Client: Which surface of the target, chorismate mutase, does this antibody Fv cover?

Consultant: A mostly charged helical face, the loop following it and the N-terminal tail. Every structure and outcome here is a model's prediction, plausible but untested by experiment.

Target: MSETPNPEEMSLEELRREIEDIDREIVELIARRTYVADTVAAVKDERDLPTTDEGQEERVMERAGENAEQFDVDANLVKAIFRLLIELNKVEQRESR

Starting Fv: VH: EVQLQQSGAELVKAGASVKLSCPASGLTLRIDIAHWVKQRPEQGLEWIGRIIIHKGKTKFDPKFQGKATITADTSSNTAYLQLSSLTSEDTAVYYCARMKGLTLKYWGQGTTLTVSS VL: DIQMTQSSSSFSVSLGDRVTITCKATEDINDRLAWYQQKPGSAPRLLISGASTLETGVPSRFSGSGSGKDYTLSITSLQTEDVATYYCQQYKKVVWTFGGGTKLEIK

Backbone model:
């Protein structure tokens, strides 16, 4: 079905289940993002390029803040989340060496 | 199927106000944000503003401050554009659009507003 | 505000041509650029988002490229149904702004 029900029309139990579904989707996206980042790292390693690209990280952080503003979510908190995602990717890349 | 069925054409006298509507159906968006765009005859597209429907929170091009008011009714999934103190410069087609991701994917058919003296 | 300039207001083109439409922003918009097609009497149709991502259902003869301030929409093997006005639009910052439009006319 293509329509999402309005939360104001949902029972407490339905709302809790929707949050659980959202939480699962967030983790799936983190896993996909990690897979893509690992693939980038593999390509860089093949080409003897440095692992860290501070210019690209800054662009990621800037986009995160901009996207947060578009959806009216606190930009500083969203940036903090994306900093952790970047750090997660760095840990994953070091461990796979 | 996503449908944005805008309200019908309006002929309104200068100095009056008008309220245009844009109900939507078939959307599967997690967060629904409605935009309004103006197009004067034989002219380009001009962004008016947007509303985050469940919050009622708006942003506008400063050129439309005091001219345009954007509201929404979450229960009917309808966005509204109210235009006040109408002049001939307000004669235009007004489009509503809804976002997919960060871009305007879903567009209404447009409402033609004609302001008469 | 970020202003978007499409330097040509119209092109006369032939069927089968490769057409390139340009769009320039007054500041770096980090690929936050969309292209729309609008035919007379119709609403705009989203063609491309993120400067280069083709929307589902849009023919592969359309493509987008560019970065920073300078972006292009390319149409290969122009068809009769491509007669329209094309707008670029930045969505990096509110206020969102459109280019002035480029109208394609078949010779």

Numbering runs sequentially along each chain. Heavy-chain loops surround target Phe71 and Asp72 and reach Glu3 and Glu25, while the light chain meets the helix from Glu62 to Gln70.

Client: Is binding lower or higher after heavy-chain Gly26 to Thr, Leu27 to Glu and Ile33 to Phe?

Consultant: Lower, the model predicts, with no reliable placement. Gly26 originally hydrogen-bonds through its backbone to target Glu3, Leu27 grazes the tail, and Ile33 rests against target Phe71. Added negative charge near Glu3 or extra bulk at Phe71 could be responsible.

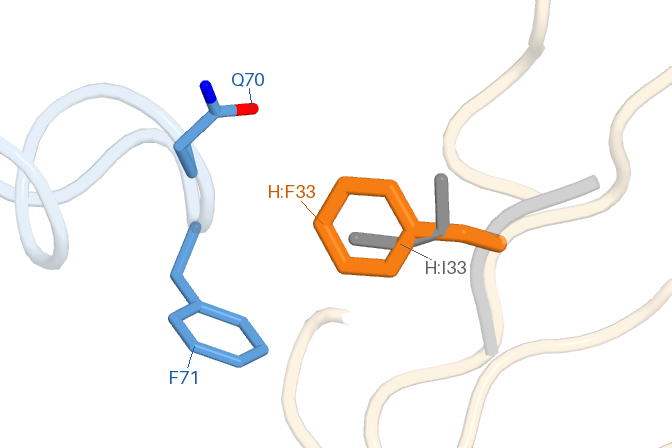
Heavy-chain Ile33 to Phe beside target Gln70 and Phe71, with the old side chain gray, the new orange and target residues blue. Only one of the repeated predictions is pictured each time, with dashes for its possible hydrogen bonds; the text follows the consensus of the predictions, so the two can differ.

Client: Do heavy-chain Leu29 to Gly and Gly101 to Leu, with light-chain Arg32 to Lys, gain or lose affinity?

Consultant: They likely lose a great deal, and the pose is uncertain. Arg32 forms a salt bridge with target Glu66 and a hydrogen bond with Asn67, which shorter lysine may not reproduce. The heavy-chain positions hardly meet the target, but moving glycines could reshape their loops.

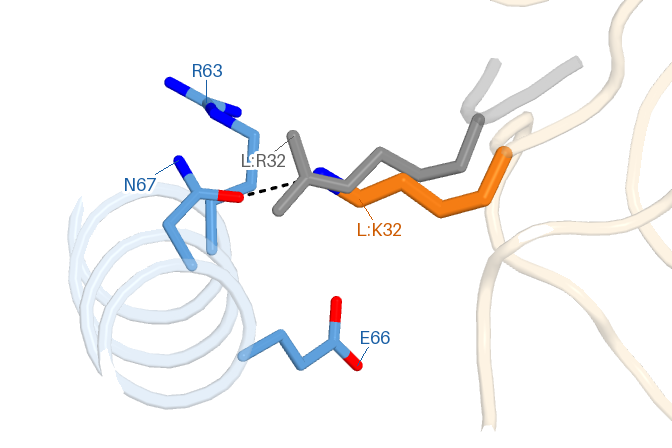
Light-chain Arg32 to Lys beside target Arg63, Glu66 and Asn67.

Client: Would heavy-chain Gly26 to Asn, Leu27 to Ser and Ile33 to Ala be a step backward?

Consultant: Yes, predicted binding worsens sharply, leaving no dependable pose. Alanine removes most of the hydrophobic surface covering target Phe71, though the changes beside the target's tail may contribute too.

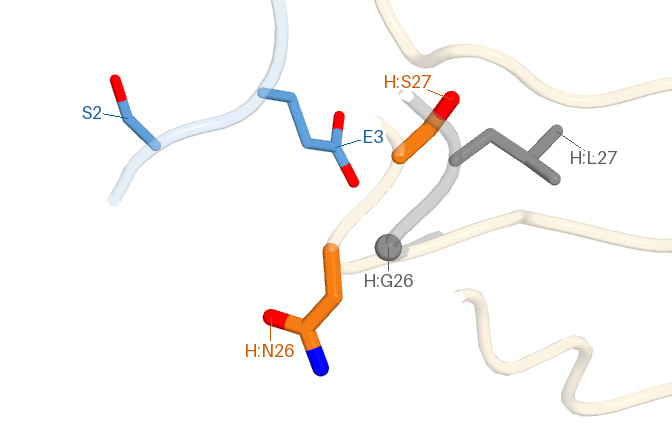
Heavy-chain Gly26 to Asn and Leu27 to Ser beside target Ser2 and Glu3.

Client: Is binding lower or higher with light-chain Arg32 to Leu and Lys92 to Arg?

Consultant: Much lower in the model, which cannot settle on an arrangement. Leucine cannot make Arg32's polar contacts with target Glu66 and Asn67. Lys92 pairs with target Glu62 and Glu66, and arginine keeps its charge but perhaps not its fit.

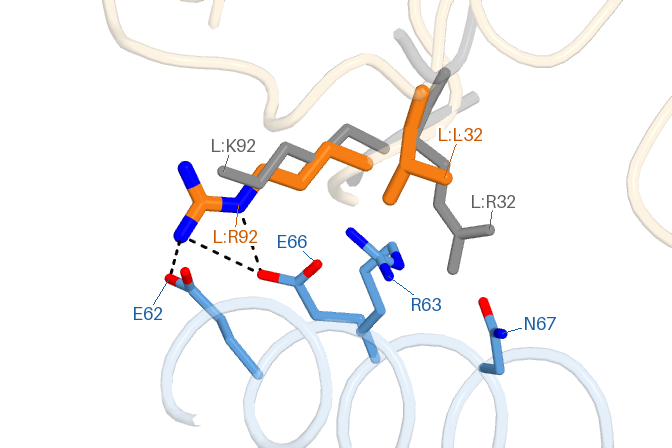
Light-chain Arg32 to Leu and Lys92 to Arg beside target Glu62, Arg63, Glu66 and Asn67.

Client: Assess heavy-chain Lys55 to Arg with Leu102 to Tyr.

Consultant: A large loss of affinity is likely, and the placement is doubtful. Lys55 binds both the carboxylate and backbone of target Asp72, while Leu102 lies against Phe71. Either bulkier replacement might crowd that loop.

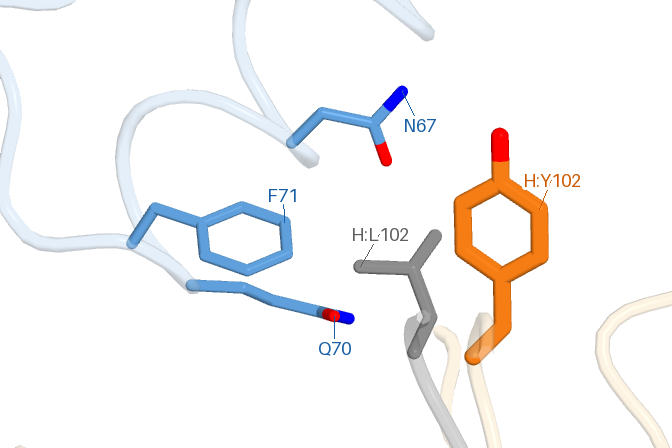
Heavy-chain Leu102 to Tyr beside target Asn67, Gln70 and Phe71.

Client: Would heavy-chain Lys55 to His with Leu102 to Tyr be a step backward?

Consultant: Yes, a big one by prediction, again without a trustworthy pose. Short, mostly neutral histidine is a poor partner for target Asp72. Tyrosine appears in both candidates, making it a suspect, but both also remove Lys55.

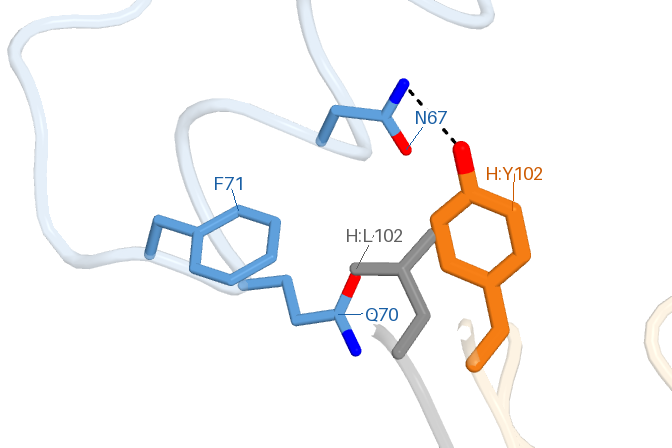
Heavy-chain Leu102 to Tyr beside target Asn67, Gln70 and Phe71.

Client: Is binding lower or higher after heavy-chain Gly26 to Asn and Leu102 to His?

Consultant: Predicted lower, with the docking unresolved. A polar ring may suit target Phe71 less than leucine does, and asparagine could disturb the backbone contact with target Glu3.

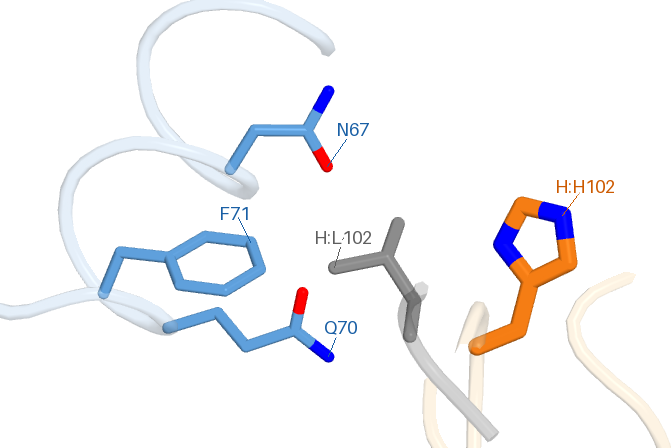
Heavy-chain Leu102 to His beside target Asn67, Gln70 and Phe71.

Client: Do heavy-chain Lys100 to Tyr and Gly101 to Pro gain or lose affinity?

Consultant: They likely gain, and this candidate replaces the starting design as the incumbent. Position 100 has no stable target contact either way, and 101 still just brushes target Phe71. However, neighbouring Met99 now packs against Phe71, so the pair may shape or stiffen CDR-H3 helpfully.

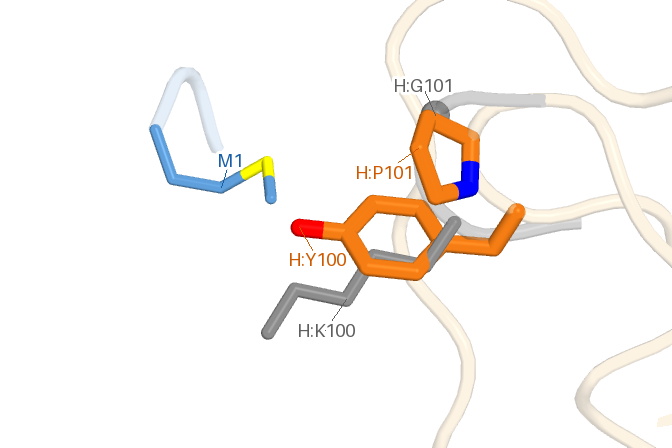
Heavy-chain Lys100 to Tyr and Gly101 to Pro, with target Met1.

Client: Would heavy-chain Gly26 to Lys with light-chain Arg32 to Gln be a step backward?

Consultant: More like standing still, the model suggests, so the incumbent stays. Glutamine gives up the bonds to target Glu66 and Asn67 but removes a positive charge near target Arg63, and these effects may cancel. Light-chain Trp96 gains packing against target Gln70, while heavy-chain Lys26 only skims Glu3.

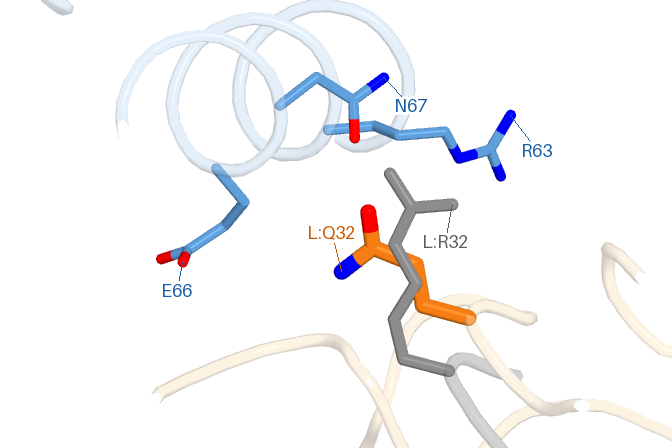
Light-chain Arg32 to Gln beside target Arg63, Glu66 and Asn67.

Client: Is binding lower or higher after heavy-chain Leu29 to Met with light-chain Asn30 to Leu and Arg32 to Gln?

Consultant: Higher, by prediction, and all three carry forward. Where Asn30 only grazed the helix, Leu30 packs against target Arg59, Glu62 and Arg63, plausibly using the hydrocarbon stems of those charged residues. Gln32 leans on Arg63 and hydrogen-bonds to Asn67. Light-chain Asp28 gains a salt bridge with target Arg59, and Trp96 and the Lys92 backbone hydrogen-bond to target Gln70. Heavy-chain Met29 makes no lasting contact.

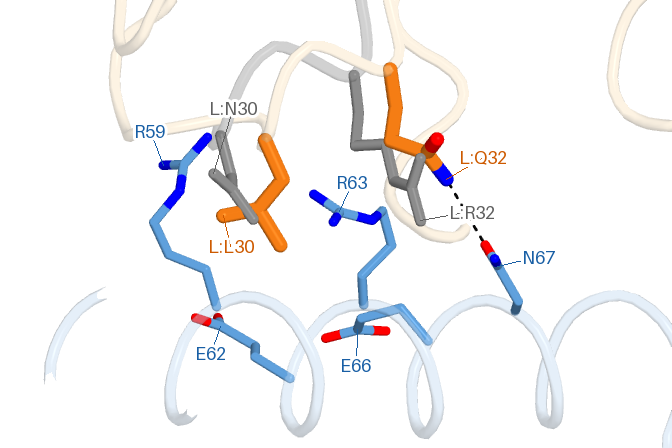
Light-chain Asn30 to Leu and Arg32 to Gln beside target Arg59, Glu62, Arg63, Glu66 and Asn67.

Client: Assess light-chain Leu30 to Asn with Lys93 to Gly.

Consultant: It likely loses affinity. Asparagine again only grazes the helix, and glycine trades Lys93's packing against target Glu66 for a backbone hydrogen bond to Gln70. Light-chain Lys92 gains a salt bridge with Glu66 but loses its bond to Gln70, and Gln32 releases target Asn67. This fits a role for Leu30 without isolating it.

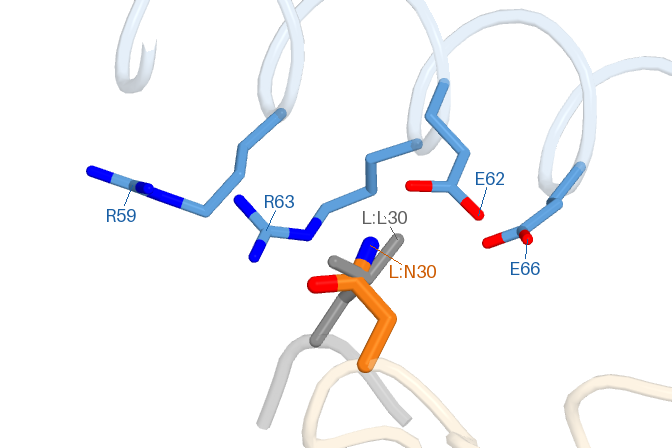
Light-chain Leu30 to Asn beside target Arg59, Glu62, Arg63 and Glu66.

Client: Would heavy-chain Lys57 to Trp with light-chain Leu30 to Ala be a step backward?

Consultant: Yes, modelled binding worsens greatly, and no convincing pose emerges. Tryptophan cannot replace Lys57's salt bridge with target Asp72, and alanine is probably too short to cover the helix as leucine does.

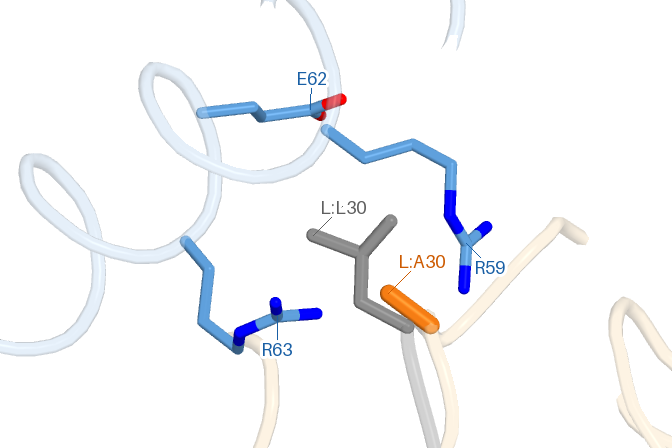
Light-chain Leu30 to Ala, overlaid on the incumbent's pose, beside target Arg59, Glu62 and Arg63.

Client: Is binding lower or higher after heavy-chain Ile31 to Met and Ile33 to Phe with light-chain Val94 to Thr?

Consultant: Far lower, the model predicts. Phe33 still packs against target Phe71, but Met31 loses Ile31's contact there. Heavy-chain Met29 picks up target Pro7, while heavy-chain Leu102 loses its packing on Gln70 and light-chain Gln32 on Arg63, suggesting a shifted fit. Light-chain position 94 only brushes target Gln70 either way.

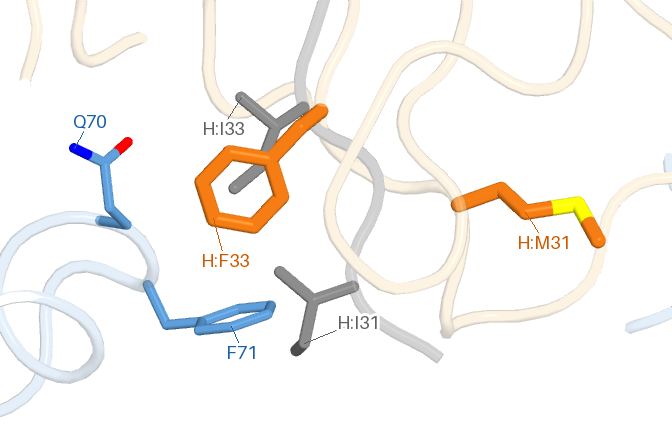
Heavy-chain Ile31 to Met and Ile33 to Phe beside target Gln70 and Phe71.

Client: Do heavy-chain Arg30 to Lys and light-chain Leu30 to Ile gain or lose affinity?

Consultant: They likely lose, conservative as they look. The shorter lysine drops the salt bridge with target Glu25. Isoleucine, branching nearer the backbone, keeps target Glu62 and Arg63 but no longer packs against Arg59, whose salt bridge with light-chain Asp28 also goes.

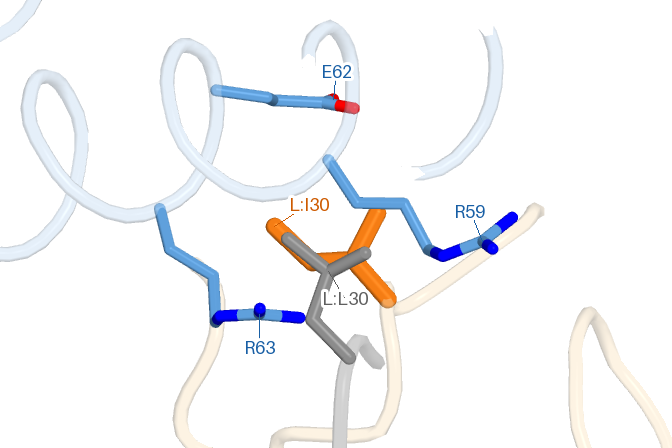
Light-chain Leu30 to Ile beside target Arg59, Glu62 and Arg63.

Client: Would heavy-chain Arg30 to His and Ile33 to Ala with light-chain Lys92 to Tyr be a step backward?

Consultant: Yes, predicted binding falls steeply, and the complex cannot be placed reliably. The changes remove the positive partners of target Glu25 and Glu62 and shrink the cover over Phe71. Any of these could matter.

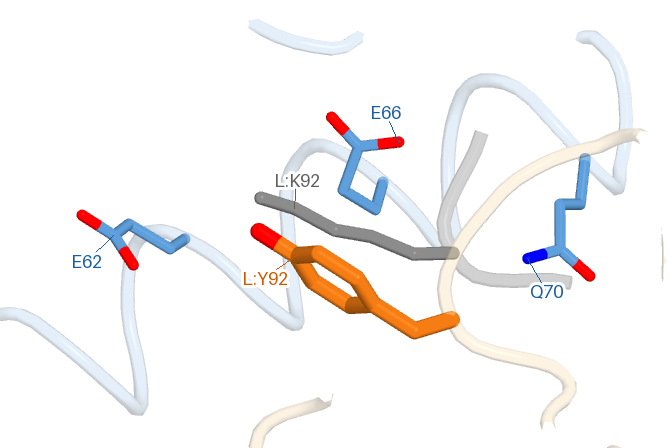
Light-chain Lys92 to Tyr beside target Glu62, Glu66 and Gln70.

Client: Is binding lower or higher after heavy-chain Gly26 to Lys and Gly56 to Arg?

Consultant: Predicted higher, and both are kept. Lys26 gives up glycine's backbone hydrogen bond to target Glu3, but the backbones of heavy-chain Leu27, Thr28 and Met29 now hydrogen-bond to target Thr4, suggesting a better-seated tail. Position 56 has no stable contact before or after, so contacts reveal no role for it.

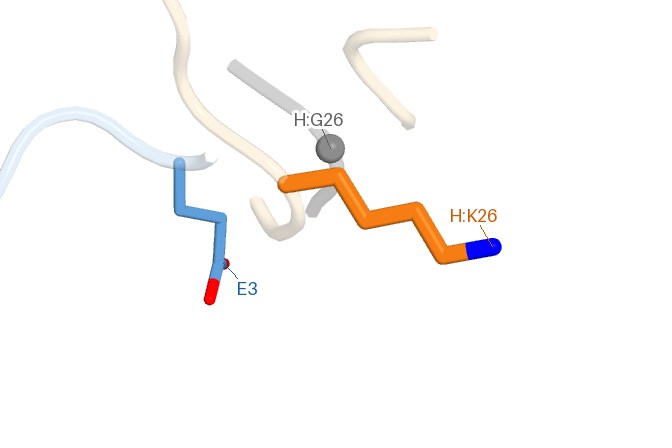
Heavy-chain Gly26 to Lys beside target Glu3.

Client: Which design is best overall?

Consultant: That last candidate, with a confidently modelled interface and far better predicted binding than the start. It carries heavy-chain Lys26, Met29, Arg56, Tyr100 and Pro101, and light-chain Leu30 and Gln32.

Final Fv: VH: EVQLQQSGAELVKAGASVKLSCPASKLTMRIDIAHWVKQRPEQGLEWIGRIIIHKRKTKFDPKFQGKATITADTSSNTAYLQLSSLTSEDTAVYYCARMYPLTLKYWGQGTTLTVSS VL: DIQMTQSSSSFSVSLGDRVTITCKATEDILDQLAWYQQKPGSAPRLLISGASTLETGVPSRFSGSGSGKDYTLSITSLQTEDVATYYCQQYKKVVWTFGGGTKLEIK

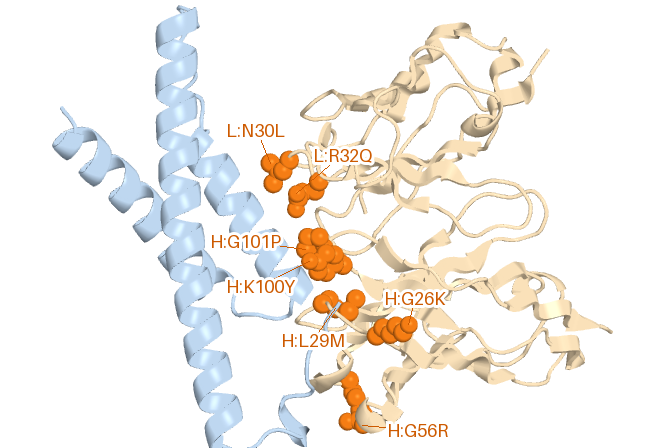
The final complex, with the target pale blue, the binder pale orange and side chains that differ from the start as orange spheres.

Client: What does this target want from a binder?

Consultant: The predictions favor aliphatic side chains around target Phe71, from heavy-chain Ile31, Ile33, Met99 and Leu102. They favor positive partners for the target's acids: heavy-chain Lys55 and Lys57 for Asp72, heavy-chain Arg30 for Glu25, and light-chain Lys92 and Lys93 for Glu62 and Glu66.

Near target Arg59 and Arg63, they favor light-chain Leu30 for packing, Asp28 for opposite charge and neutral Gln32, which also bonds to Asn67. Light-chain Trp96 holds target Gln70, and the CDR-H1 backbone holds target Thr4.

Since every candidate combines changes, the warnings are inferences. The predictions argue against rings at heavy-chain 33 and 102, shrinking heavy-chain Ile33 or light-chain Leu30, and replacing heavy-chain Arg30, Lys55 or Lys57 or light-chain Lys92, even where the charge is preserved.